User: The target is the bulb-type lectin domain of Arabidopsis thaliana G-type lectin S-receptor-like serine/threonine-protein kinase At5g35370.

Target sequence: TASNLRFVDSSKGAFLLSRNSIFKAGLFSPGGDDSSTGFYFSVVHVDSGSTIWSSNRDSPVSSSGTMNLTPQGISVIEDGKSQIPVWSTPVLASPVKSLRLTDAGNLLLLDHLNVSLWESFD

Starting antibody Fv, numbered sequentially along each chain: VH: QVQLVQSGAEVKKPGASVKVSCKASGYKVRSHAMEWVRQAPRQGLEWMGEIFPNINLTRLNQKFKDRVTMTRDTSTSTVYMELSSLRSEDTAVYYCARENDDDAFAYWGQGTLVTVSS VL: DIVMTQTPLSLSVTPGQPASISCRSSQSLLHLIYGTLLYWYLHKPGQPPQLLIYEASKRASGVPDRFSGSGSGTDFTLKISRVEAEDVGVYYCMQNLQLPYTFGGGTKVEIK

Predicted complex (target, then binder):
């Protein structure tokens, strides 16, 4: 079935906030300047701006890049180019139902039984 | 198996400090926050604060802000809670607890009795 | 601070009979993304507290189905459909919507 979660490009302000509001996940440019350094799908400590985890460390995307959540996992793609992702999660044991950002800043991909299929801290 | 093992019971005089340890096993201590909760005799549970070992951030119940310090040693998978300027009202069992992925306190240490008496 | 008020303070229950525990919060516990941030814990004599219910109504792993939680907003209930000897202890509701995290005053459940 189709995924119930879609991330929009973070240059439009979309992000996922942890329950305790300490961490946010999305496509961010370090230092906030979106034209100079490119974008990374990452988890950031809100108050300090420090990056906790980043997916596409060596391959930033432009402001047109996307983070895509499907039953196969997460992919980060440069828009308007080939659909080969600059980064993706590995092959997962079952389809992804949801994405969760924990109080400690861990991203989890969950199946329909809320069993973790993948986590950013690993 | 996630386990939280706390240091043993302590007897202290008023004005002293106590440092309770909580050694974590069965997971990477950097991956979850650790909570501290106490219970005085014939009282309810009271949240004291939390530490995020990955970024060494603490958030404290304001009631204890000036007297509580929380630290971690990731090499030994241990977190610590130190309560200073002890009073008889601080006599309590002190628990460490870890949040699960649903942000509930799912894992608890066995408790450490701290007795403050003159 | 969010005040959590539990009633009754104690219950004495004949084995096999139902029990019902109420928790009222001083403000809504609804989080727009994460649901209702209300939890129930059981503190048995000689043991650390154990998680029973999260998100107001979801049973934690290993918790028997005789335990059920309900409620929304500010009014919450924990029900035990048939109380057993192992259910003796003090039950606490708790919120983590905002700091400081707070517990209810507790409800002691005993067997008659």
């Amino acid at each position: 079935t189709a995924s119930n979660l879609r991330f929009v490009d973070s240059s439009k302000g979309a992000f996922l906030l942890s329950r305790n509001s300490i961490f946010k996940a999305g496509l961010f440019s370090p230092g906030g300047d979106d034209s100079s350094t490119g974008f990374y799908f990452s988890v950031v400590h809100v108050d300090s701006g420090s990056t906790i985890w980043s997916s596409n460390r060596d391959s930033p995307v432009s402001s047109s890049g996307t983070m895509n959540l499907t039953p196969q996992g997460i992919s980060v793609i440069e828009d308007g180019k080939s659909q080969i992702p600059v980064w993706s999660t590995p092959v997962l044991a079952s389809p992804v139902k949801s994405l969760r950002l924990t109080d400690a800043g861990n991203l989890l991909l969950l199946d329909h039984l809320n069993v973790s299929l993948w986590e950013s801290f690993d | 198996q996630v386990q939280l093992v706390q240091s043993g019971a302590e007897v202290k005089k008023p004005g002293a400090s106590v440092k309770v340890s909580c050694k974590a096993s069965g997971y990477k201590v950097r991956s979850h926050a650790m909570e501290w909760v106490r219970q005085a005799p014939r009282q309810g549970l009271e949240w004291m604060g939390e530490i995020f070992p990955n970024i060494n951030l603490t958030r404290l119940n304001q009631k204890f802000k000036d007297r509580v310090t929380m630290t971690r040693d990731t090499s030994t998978s241990t977190v610590y809670m130190e309560l200073s300027s002890l009073r008889s009202e601080d006599t309590a069992v002190y628990y460490c607890a870890r949040e699960n992925d649903d942000d509930a306190f799912a894992y608890w240490g066995q408790g450490t009795l701290v007795t403050v008496s003159s | 601070d969010i005040v959590m008020t539990q009633t009754p303070l104690s219950l004495s229950v004949t084995p096999g009979q139902p029990a019902s525990i109420s928790c009222r919060s001083s403000q809504s516990l609804l989080h727009l993304i994460y649901g209702t941030l209300l939890y129930w814990y059981l503190h048995k004599p000689g043991q650390p507290p154990q998680l029973l219910i999260y998100e107001a109504s979801k049973r934690a792993s290993g918790v028997p189905d005789r335990f059920s939680g309900s409620g929304s907003g500010t009014d919450f209930t924990l029900k035990i459909s048939r109380v057993e000897a192992e259910d003796v202890g003090v039950y606490y509701c708790m919120q983590n919507l905002q700091l400081p995290y707070t517990f209810g005053g507790g409800t002691k459940v005993e067997i008659k």

All structures and binding outcomes here are predictions, with no measurements behind them.

VH S31 rests against target F121, while VH D103 forms salt bridges with target R19 and R100. Is predicted binding increased, decreased or unchanged by VH S31L with D103Y?

Expert: Essentially unchanged, so the start remains the working design. VH L31 still meets target F121, and VH Y103 lies against target R19 and D103. Relief of repulsion between the two aspartates may offset the lost salt bridges.

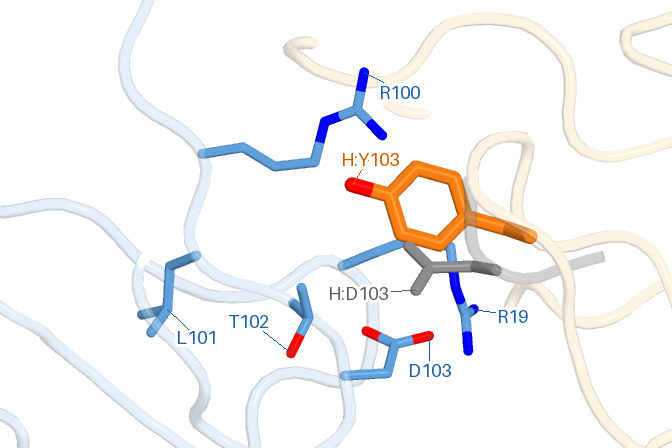
VH D103Y beside target R19, R100 and D103, with the old side chain gray, the new one orange and the target blue. Throughout, dashed lines are the polar contacts of just the one model drawn; the discussion ignores those that don't recur across predictions.

User: VL Y34 and N96 hydrogen-bond to target L17 and R19, respectively. How is the VL Y34F, N96Y candidate predicted to bind?

Expert: Far more weakly than the working design. VL F34 lacks the hydroxyl for bonding to the target L17 backbone, VL Y96 leaves target R19 for D103, and the pose shifts. Either substitution could be responsible.

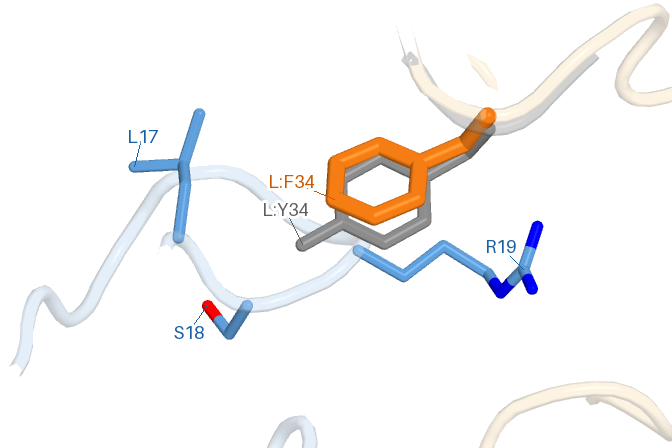
VL Y34F near target L17, S18 and R19, with the old binder overlaid on the new pose.

User: VH N54 hydrogen-bonds to the backbone of target A104. Is the predicted effect of VH N54S with D103Y on affinity positive, negative or null?

Expert: Negative. VH S54 trades that bond for contact with target F121, and VH Y103 again forfeits the salt bridges. Since D103Y is tolerated alongside S31L, N54S is the likelier cause.

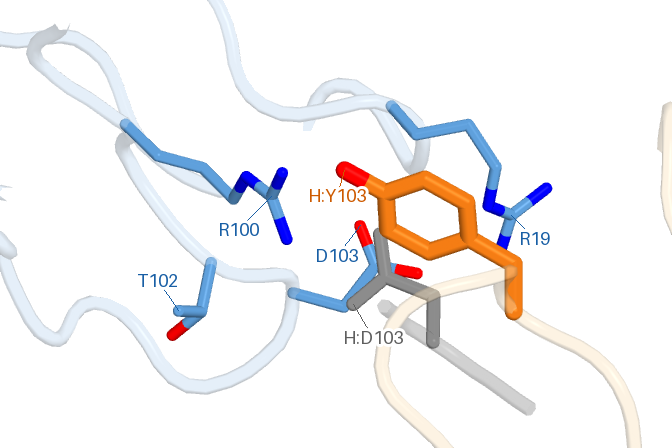
VH D103Y with target R19, R100, T102 and D103.

User: VH S31 touches target F121, and VH D102 only grazes target R100. Classify the predicted effect of VH S31K with D102F on binding.

Expert: Greatly increased, and this becomes the working design. VH K31 keeps the target F121 contact and adds a salt bridge to E119. VH F102 lies against target R100, L110 and N114. Both charge pairing and nonpolar burial plausibly help, though their shares cannot be separated.

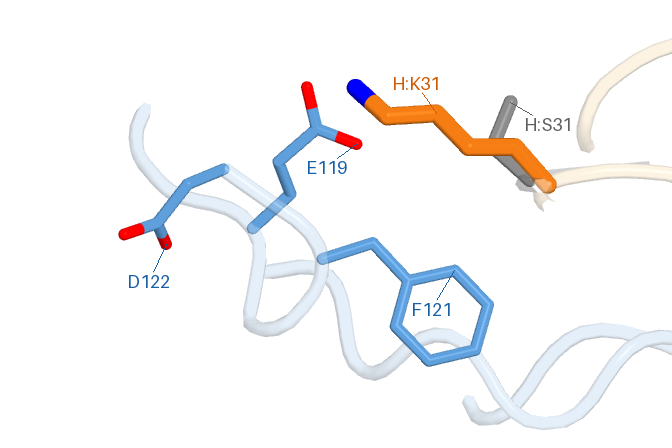
VH S31K with target E119, F121 and D122.

User: VH K31 now pairs with target E119, and VH N54 bonds to target A104. How does VH K31S with N54F compare?

Expert: It is predicted to bind more weakly. VH F54 reaches target I52 and F121, but that apparently fails to repay the lost salt bridge and hydrogen bond.

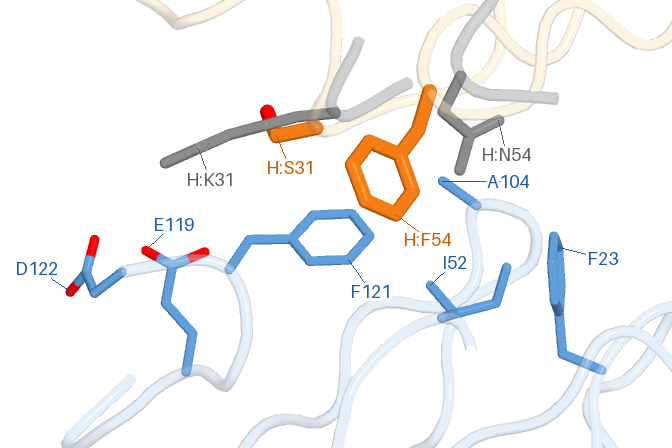
VH K31S and N54F with target I52, A104, E119 and F121.

User: VH A33 skims target A104. What effect on affinity is expected from VH A33L plus K31I, which replaces the partner of target E119?

Expert: About null, so the working design stands. VH I31 retains contact with target F121, and VH L33 meets target D103. New packing may compensate for the missing salt bridge.

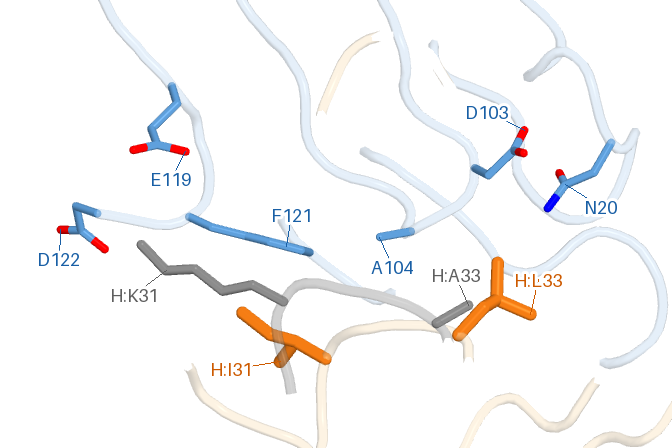
VH K31I and A33L with target D103, A104, E119 and F121.

User: VH N54 and VL Y101 hydrogen-bond to target A104 and R19, respectively. Does VH N54W with VL Y101K increase predicted binding, decrease it or leave it unchanged?

Expert: It decreases it sharply. VH W54 leans on target A104 and F121, but both hydrogen bonds disappear. VL K101 also brings a positive charge near target R19, which probably repels it.

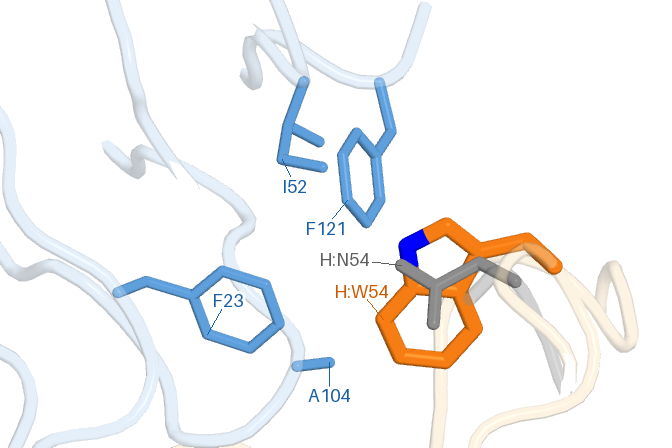
VH N54W with target F23, I52, A104 and F121.

User: VH K31 pairs with target E119, and VH D103 with target R19 and R100. Describe binding for VH K31V with D103E.

Expert: It is modelled as weaker. VH V31 keeps only target F121. VH E103 retains the bridge to target R100 and bonds to the target D103 backbone, but loses the R19 bridge. Other candidates tolerate losing either bridge, so the combined loss may matter.

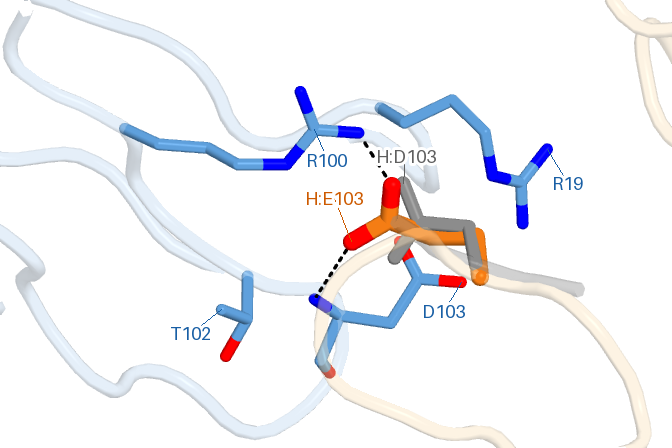
VH D103E with target R19, R100, T102 and D103.

User: VH R30 brushes target F121, while VL Y34 contacts target L17, S18, R19 and R100. Is VH R30F with VL Y34E positive, negative or null for computed affinity?

Expert: Negative. VH F30 remains peripheral. VL E34 gains a salt bridge to target R100 but loses L17 and S18, suggesting that a charge cannot replace tyrosine's broad ring and hydrogen bond.

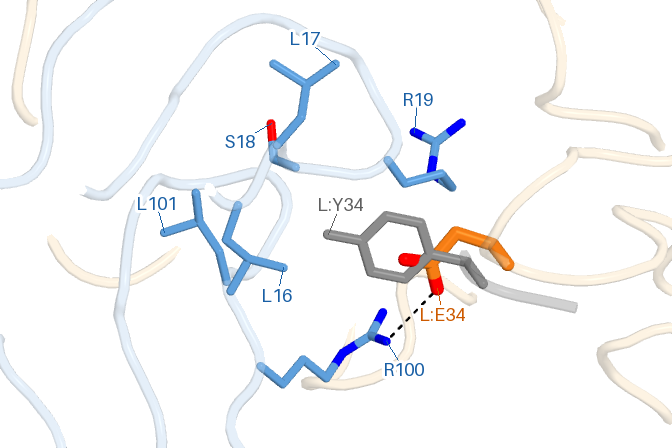
VL Y34E with target L17, S18, R19 and R100.

User: VH F102 covers target R100, L110 and N114, and VL H31 scarcely reaches target R19. Classify predicted binding after VH F102L with VL H31E.

Expert: Roughly unchanged, and neither is kept. VH L102 loses target L110 but still meets R100 and N114, its backbone bonding to R100. VL E31 makes no lasting contact. A smaller hydrophobic residue seems adequate at VH 102.

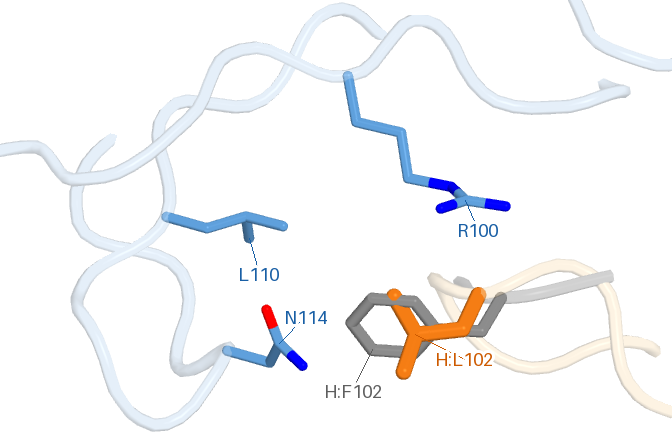
VH F102L with target R100, L110 and N114.

User: VL L37 and VH D103 both sit against target R19. How does VH D103Y with VL L37Y bind relative to the working design?

Expert: Far more weakly, by prediction. VL Y37 bonds to the target R19 backbone, but the VH 103 salt bridges vanish, and VH I55 and L57 lose target H45 and I22. Two added rings may crowd target R19.

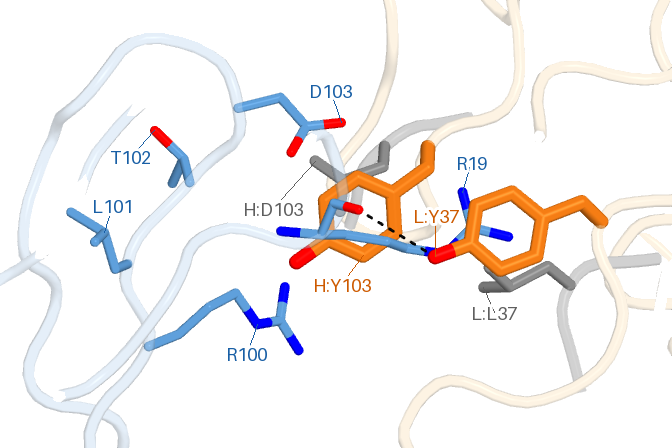
VH D103Y and VL L37Y with target R19, R100 and D103.

User: VH F52 touches target I22 and A104, while VL K58 has no stable contact. What is the expected effect of VH F52I with VL K58N on affinity?

Expert: Slightly positive, and both enter the working design. VH I52 nestles against target I22 and F23, while VL N58 stays unengaged. VL Y34 gains a bond to the target L101 backbone, but VH N54 loses its hydrogen bond and VH D103 its bridge to target R19. These mixed changes do not clearly explain the gain.

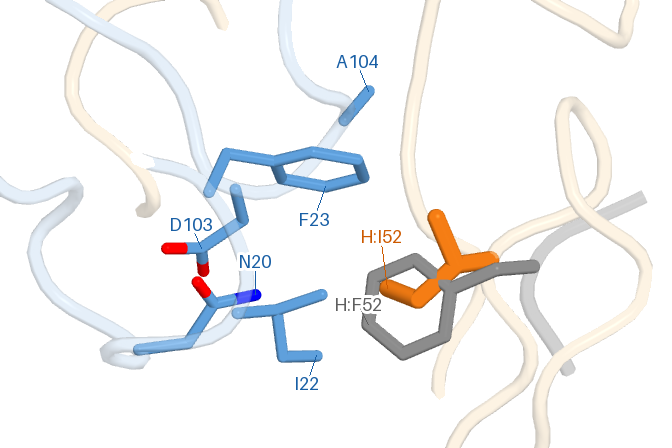
VH F52I with target I22, F23 and A104.

User: VH R30 lightly touches target A104 and F121, and VH A33 grazes target D103 and A104. Is predicted binding increased, decreased or unchanged by VH R30T with A33V?

Expert: Slightly increased, and both are carried forward. VH T30 stays marginal, while VH V33 settles against target D103 and A104. Valine may fill a small gap, although its effect is not isolated.

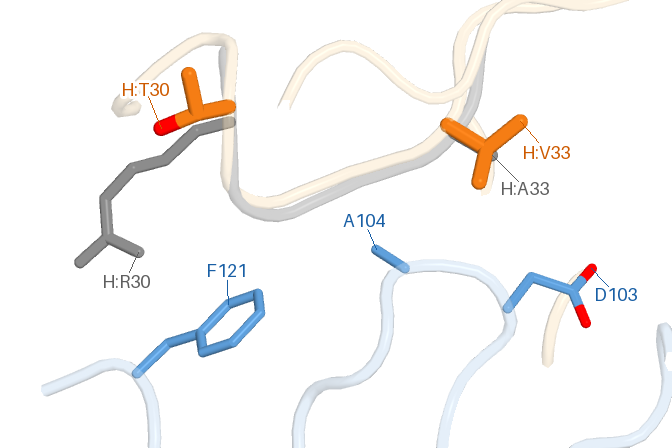
VH A33V and R30T with target D103, A104 and F121.

User: VH D103 bridges to target R100, and VL N96 contacts target R19. Describe binding for VH D103Y with VL N96W.

Expert: It is predicted to bind much as the working design does, so neither is adopted. VH Y103 has no persistent contact, while VL W96 preserves the packing and backbone hydrogen bond with target R19. Reduced repulsion from target D103 may again balance the lost attraction.

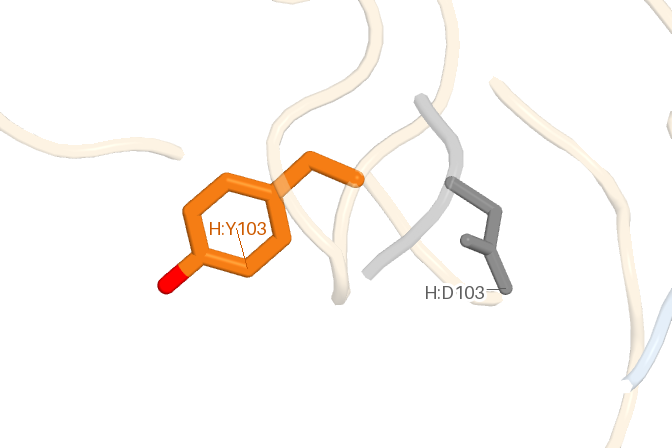
VH D103Y, with the old binder overlaid on the new pose and no target residue near enough to draw.

User: Which candidate is best overall?

Expert: The one carrying VH R30T, S31K, A33V, F52I and D102F with VL K58N. It is predicted to bind far better than the start, with a confidently modelled interface.

Final sequence: VH: QVQLVQSGAEVKKPGASVKVSCKASGYKVTKHVMEWVRQAPRQGLEWMGEIIPNINLTRLNQKFKDRVTMTRDTSTSTVYMELSSLRSEDTAVYYCARENDFDAFAYWGQGTLVTVSS VL: DIVMTQTPLSLSVTPGQPASISCRSSQSLLHLIYGTLLYWYLHKPGQPPQLLIYEASNRASGVPDRFSGSGSGTDFTLKISRVEAEDVGVYYCMQNLQLPYTFGGGTKVEIK

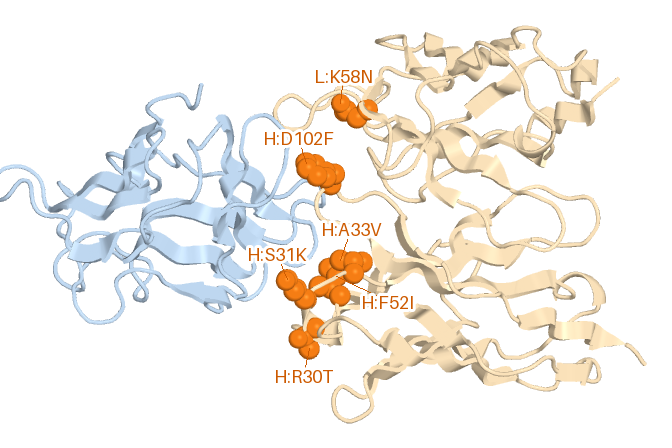
The final complex, with the target pale blue, the binder pale orange and side chains that differ from the start as orange spheres.

User: What does this target want from a binder?

Expert: The predictions most favor lysine at VH 31, facing target E119 and F121, together with a hydrophobic residue at VH 102, beside target R100 and N114. They lean more modestly toward candidates with branched nonpolar residues at VH 33, against target D103 and A104, and at VH 52, against target I22 and F23. VH I55 and L57 complete that nonpolar patch.

Around target R19 and R100, they favor keeping tyrosines at VL 34 and 101, leucine at VL 37 and the backbone bond from VL 96. Aspartate suits VH 103, though it is sometimes replaceable. Every candidate replacing VH N54 fares worse, although its hydrogen bond seems dispensable.

They disfavor lysine at VL 101 next to target R19, and tyrosines at both VH 103 and VL 37. Because the substitutions come in pairs, each single-position preference remains an inference.